# Binding a helical face of acyl carrier protein

A surface that mixes charged and oily side chains poses a problem: a binder must cover the hydrocarbon without leaving nearby polar groups cut off from both water and a partner. Here the surface belonged to an acyl carrier protein from Enterobacteriaceae, and the binder was a nanobody.

Target sequence: MVNREIVMDYILSCLQDLVENGVEIKPDSDLVNDLGLESIKVIDLLMMLEDRFDISIPINILLDVKTPAQLMETLLPWLENK

Starting nanobody: QVQLQESGGGLVQAGGSLTLSCAVSGLTFSRYPPGWFRQAPGKEREFVAAIGVVLLTAYYTDSVKGRFTISRDNAKNTVFLQMNSLKPEDTAVYYCAAGDIGDILDVDDPDEYDYWGQGTQVTVSS

Backbone model:
Amino acid sequence: MVNREIVMDYILSCLQDLVENGVEIKPDSDLVNDLGLESIKVIDLLMMLEDRFDISIPINILLDVKTPAQLMETLLPWLENK
Amino acid sequence: QVQLQESGGGLVQAGGSLTLSCAVSGLTFSRYPPGWFRQAPGKEREFVAAIGVVLLTAYYTDSVKGRFTISRDNAKNTVFLQMNSLKPEDTAVYYCAAGDIGDILDVDDPDEYDYWGQGTQVTVSS
Repeated sequence: MVNREIVMDYILSCLQDLVENGVEIKPDSDLVNDLGLESIKVIDLLMMLEDRFDISIPINILLDVKTPAQLMETLLPWLENK
Repeated sequence: QVQLQESGGGLVQAGGSLTLSCAVSGLTFSRYPPGWFRQAPGKEREFVAAIGVVLLTAYYTDSVKGRFTISRDNAKNTVFLQMNSLKPEDTAVYYCAAGDIGDILDVDDPDEYDYWGQGTQVTVSS
């Protein structure tokens, strides 16, 4: 059974590779405004997740995702259906 | 190259306490969630506890909740299992395990953990 918290933990781990050192990363941090990610880095994050979980998520579903928590909630149905 | 080494096992009376340690080398510790499993003679290996890497969320099997506490020290690359109020039913070989954060979706599943220690014996006498 997929643990919601471990999925969140993975997302946050991916963000540690993309965000500048010393920036605090929280589930409610805004990917752009708080974490400083440019759109190309957000795309990199999504590609890492799709590749890791072997899923293909329509990009339009992801357009309104602004935080790691929103990203986790969007991913869970796809992970649970694998 | 990758090594997980458990320590802290031994013989203890029921109601007693032990602290298990697992020293991890050869991995980027902040990216590999550790867990503890145990195996009693004639039984399958079962999940005991696990801890995340960023949020540090702790997970426990029902039978140890309130008695066991998992924790980690990233500076020492060590994970701990504090075991209190021990019962004879806790007698087992305890294994430390670690898996890639991206490989683990279910912390209870031993097949999702890539690396395992050699085990440390815990024996609880009545």

Residues are numbered sequentially along each chain, without an antibody numbering scheme. The site included the target's acidic E5, D9 and D17, basic R52, and hydrophobic I6, M8, Y10, L12 and F53. All three binding loops of the nanobody, CDR1, CDR2 and CDR3, reached it.

Every structure and every effect of an edit was inferred by computation, and none was measured. Each variant was made from the parent, meaning the best design up to that point, and edits always refer to the binder.

## CDR3 and CDR1 against the helices

The thing to know about G102D, in CDR3, is that it greatly weakened the predicted interaction. The backbone of binder G102 had hydrogen-bonded to target R52. Aspartate might seem a natural partner for arginine, but the variant had no reliable pose and was dropped. The loop may have needed glycine's small size or unusual backbone freedom.

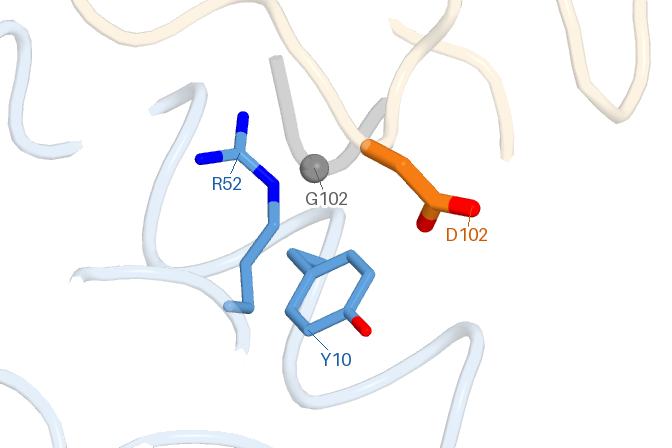
G102D near target Y10 and R52, with the old side chain gray, the new one orange and target residues blue. Each close-up shows one of several predicted models, with close polar atoms joined by dashes; some don't hold up in repeat predictions, and the text doesn't count them.

With R31K in CDR1 and L105D in CDR3, the binder likely ranked above the parent. Binder K31 kept arginine's salt bridge to target D17 and hydrogen bond to S13, and added a bond to the S13 backbone. Binder D105 gave up leucine's packing on target V2 and F53 and its backbone bond to N3, but formed a salt bridge with R52. The backbone of binder I104 also bonded to that arginine. These polar gains plausibly outweighed the lost packing, and both edits were carried forward.

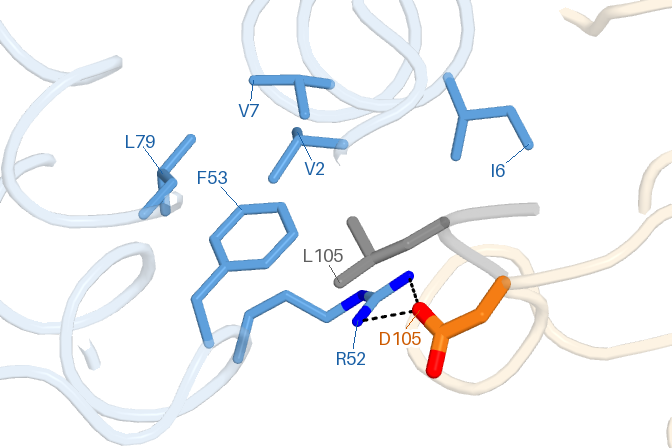
L105D among target V2, I6, R52 and F53.

Versus this new parent, K31R with I101T was predicted to bind worse. Binder R31 still paired with target D17 but lost the hydrogen bonds to S13. In CDR3, I101 had packed on target Y10, whereas the smaller, polar threonine only grazed R52. Binder I104 and D105 also lost their bonds to that arginine. Either edit could have been responsible, and neither was kept.

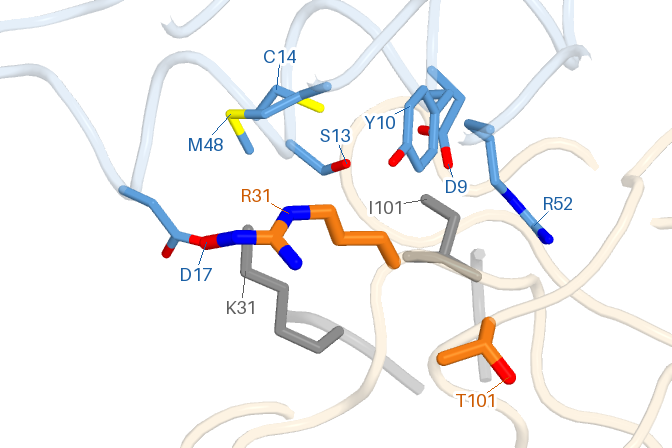
K31R and I101T near target Y10, S13, D17 and R52.

Made alone, I101V weakened the modelled interaction and was rejected. Valine is just one carbon shorter than isoleucine, yet no dependable pose emerged. Covering the ring of target Y10 may have required isoleucine's full reach.

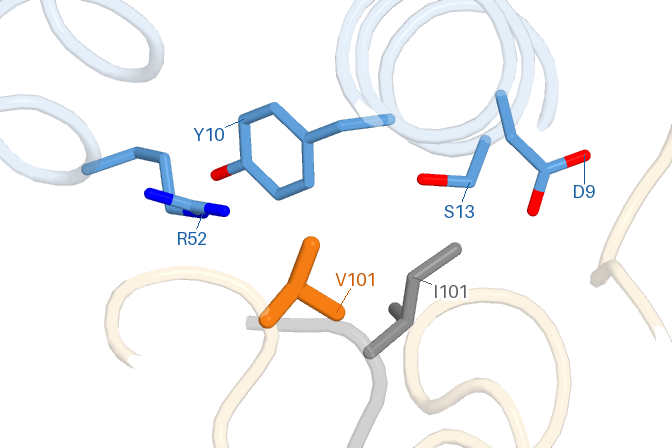
I101V beside target D9, Y10, S13 and R52.

With P34M in CDR1 and D103E in CDR3, the binder likely ranked far above the parent. Position 34 had no steady target contact before or after, and either acid at 103 merely brushed target R52. The contacts did not explain the gain, though a change in loop shape was possible. Both edits entered the parent.

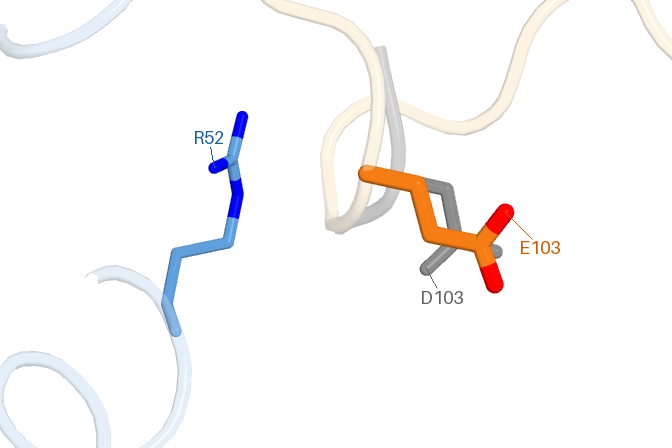
D103E next to target R52.

## CDR2 and CDR3 around target D9 and R52

Versus the parent, T57R with G102W was expected to bind far worse. In CDR2, T57 had packed against target E5, while binder G102 had offered its backbone to R52. Arginine could in principle pair with the glutamate, but the complex could no longer be placed with confidence, and the pair was discarded. Tryptophan may have crowded the glycine site, although its effect was not separated.

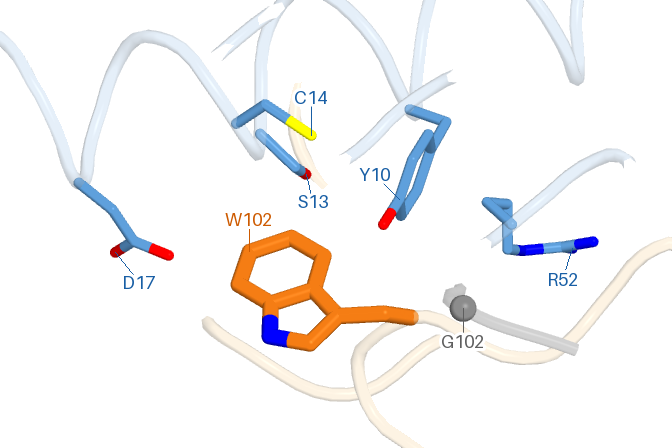
G102W near target Y10, S13, D17 and R52.

The thing to know about L56G, in CDR2, is that it sharply weakened predicted binding. The leucine had scarcely touched target D9, yet the glycine variant had no trustworthy pose and was dropped. Leucine perhaps supported the stretch from binder V53 to L55, whose backbone hydrogen-bonded to that aspartate.

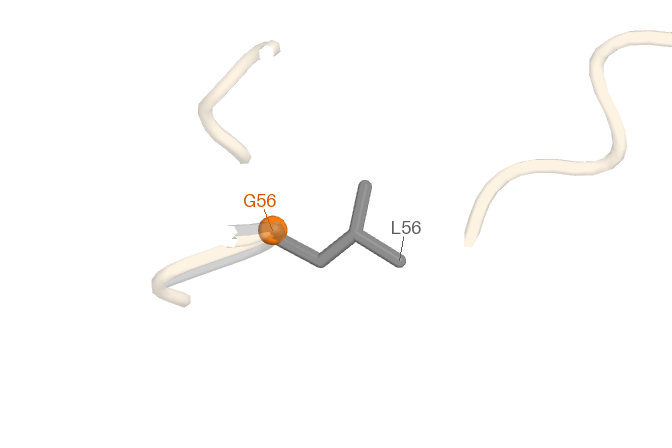
L56G, with the variant laid onto the parent's pose and no target residue close enough to draw.

With V54H in CDR2 and I104E in CDR3, the binder likely fell far below the parent. Binder V54 had packed on target L12 and S13 and bonded to D9 through its backbone, while I104 had bonded to R52. No convincing pose remained, and the pair was rejected. Both edits replaced hydrocarbon with polar groups, and histidine may have fitted poorly in valine's place.

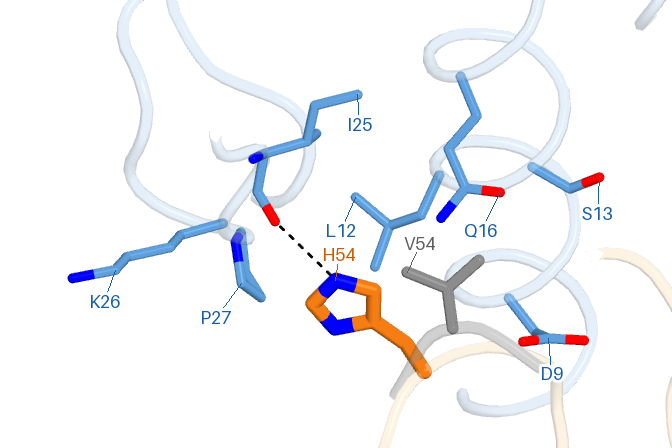
V54H among target D9, L12, S13 and Q16.

Versus the parent, I104E with V107Y, both in CDR3, was predicted to bind worse. Binder E104 lay against target M1 instead of bonding to R52, and the bulky Y107 only skimmed N3 and I6, where valine had packed on I6. Binder D100 gained a salt bridge to target R52, but I101 lost its packing on D9 and Y10, and G102 lost its backbone bond. The new contacts apparently did not repay the disruption, and the parent stood.

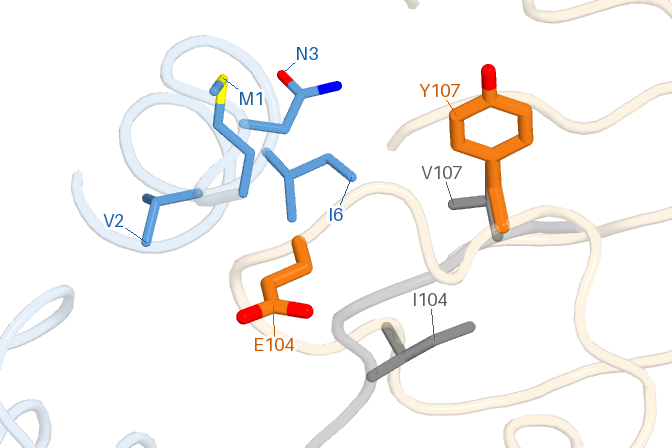
I104E and V107Y near target M1, N3 and I6, with the old binder laid onto the new pose.

L56H greatly weakened the computed interaction and was set aside. Histidine made no steady contact where leucine had grazed target D9, and neighboring binder L55 stopped packing on that aspartate. Since glycine had also fared badly, leucine's hydrophobic bulk probably helped to shape CDR2.

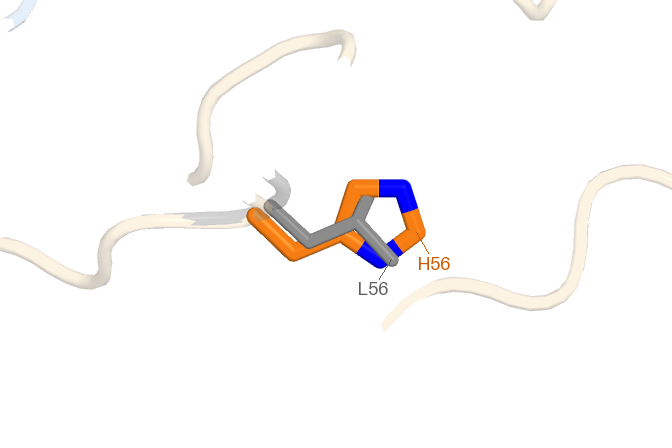
L56H, with no target residue close enough to draw.

With G52A in CDR2 and G102H in CDR3, the binder likely ranked well below the parent, by a large margin. Binder G52 had lightly touched target D9, and binder G102 had bonded to target R52. The variant lacked a credible pose and was dropped. This fitted a need for glycine at 102, although alanine's own effect remained unknown.

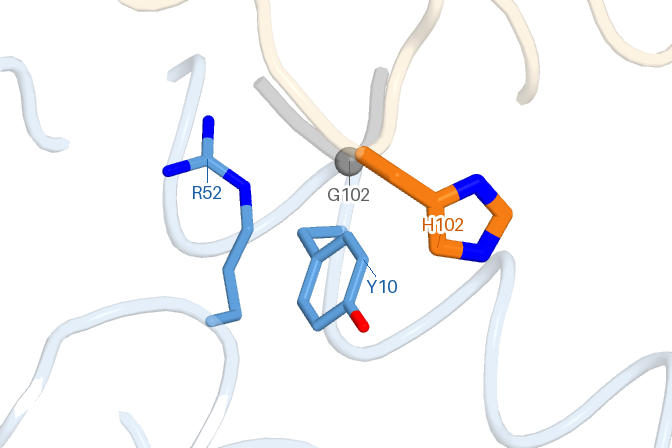
G102H beside target Y10 and R52.

## The charge pairs at target D17 and R52

Versus the parent, K31P was expected to bind far worse. Lysine had engaged target S13 and D17, whereas proline has no charge, donates no hydrogen bond and constrains the backbone. Any of these could explain why no reliable pose was found. Lysine stayed.

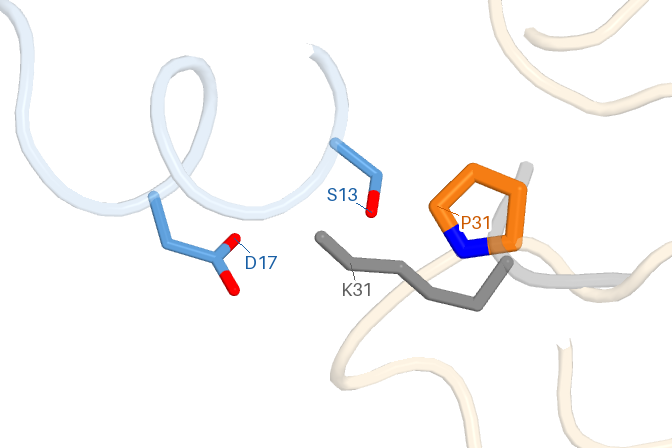
K31P near target S13 and D17.

The thing to know about D105T is that it weakened the predicted interaction. Neutral threonine lost the salt bridge to target R52 and made only glancing contact with it, N3 and I6. This single edit suggested that the negative charge mattered, and aspartate was retained.

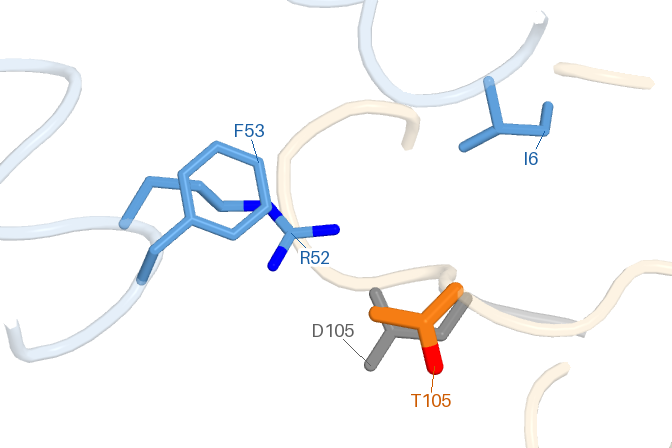
D105T near target I6, R52 and F53.

With K31R and D105L, which restored both starting residues, the binder likely ranked far below the parent. Binder R31 kept the salt bridge to target D17 but made no hydrogen bond to S13. Binder L105 lost the salt bridge to R52 without regaining firm packing on F53. The loss of these polar contacts plausibly explained the drop, and the reversal was rejected.

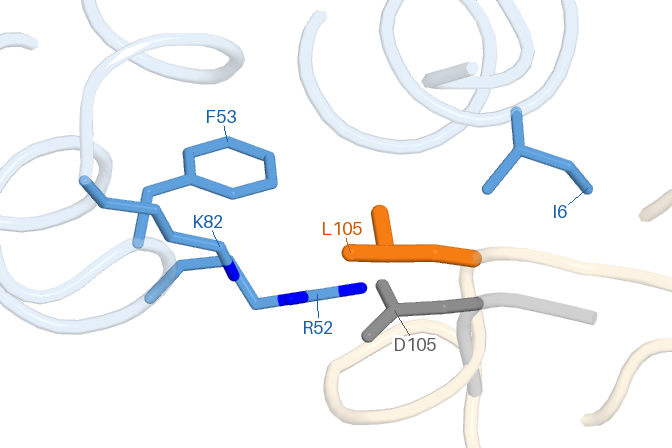
D105L near target I6, R52 and F53.

## The loops beside target I6 and D9

Versus the parent, L55H with I101Y was predicted to bind far worse. In CDR2, L55 had packed on target M8, D9, L12 and P27, while binder I101 had packed on D9 and Y10. The variant could not be positioned confidently and was discarded. Rigid rings with polar atoms may have suited these surfaces less well than branched hydrocarbon, but neither edit was tested alone.

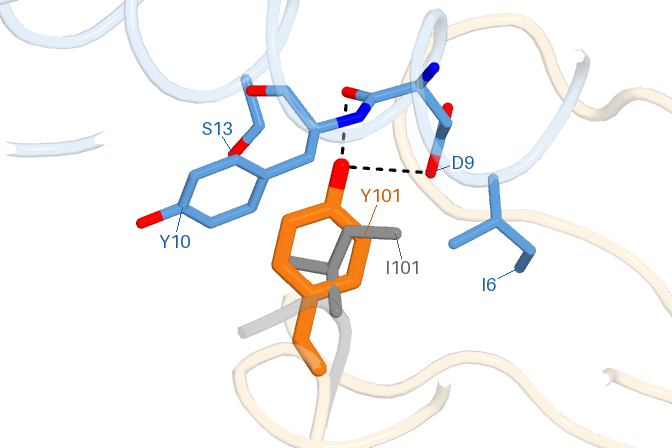
I101Y among target I6, D9, Y10 and S13.

P33I, in CDR1, strengthened the modelled interaction and was kept. Proline had made no steady contact, and isoleucine only just reached target I6. So light a touch hardly explained the gain, which might instead have come from freeing the backbone or improving packing within the binder.

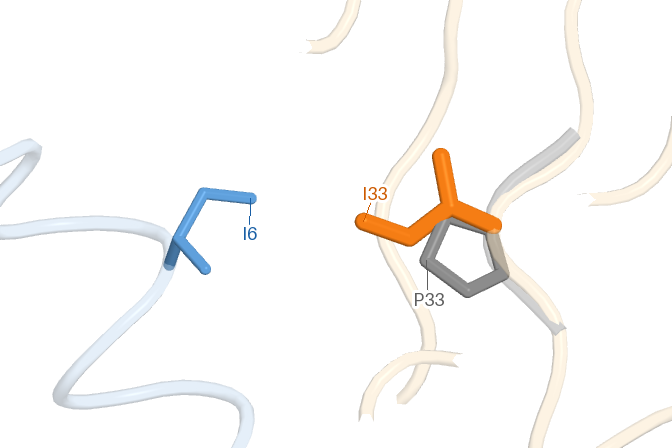
P33I next to target I6.

## The interface as a whole

That variant was the best overall, carrying R31K, P33I, P34M, D103E and L105D. It was predicted to bind far better than the starting nanobody, and its interface was modelled with confidence.

Final nanobody: QVQLQESGGGLVQAGGSLTLSCAVSGLTFSKYIMGWFRQAPGKEREFVAAIGVVLLTAYYTDSVKGRFTISRDNAKNTVFLQMNSLKPEDTAVYYCAAGDIGEIDDVDDPDEYDYWGQGTQVTVSS

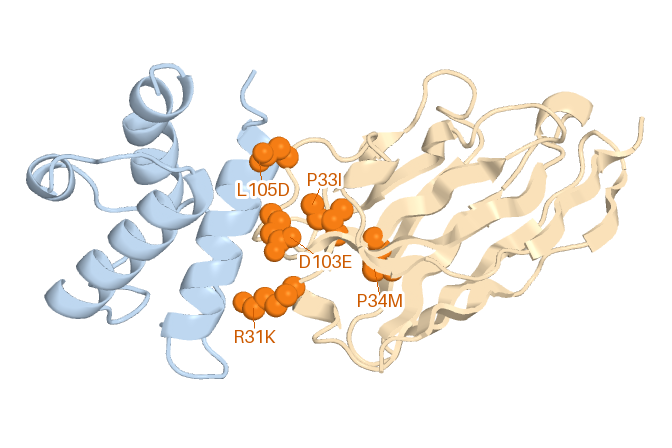
The final complex, with the target pale blue, the binder pale orange and side chains that differ from the start as orange spheres.

The predictions favored two charge pairs: binder K31 with target D17, supported by hydrogen bonds to S13, and binder D105 with target R52. Backbone groups supplied much of the remaining polar contact, from binder V53, V54 and L55 to target D9, and from binder I101, G102 and I104 to target R52.

For packing, they favored branched hydrophobic side chains: binder V54 and L55 over target L12, I101 on Y10, and V107 on I6. Despite little direct contact, they also preferred binder L56 and I33, and M34 together with E103.

They argued against replacing binder G102, shortening I101, putting proline at 31 or removing the charge at 105. Variants that put polar or aromatic side chains at the hydrophobic positions also fared worse, although most of that evidence came from paired edits.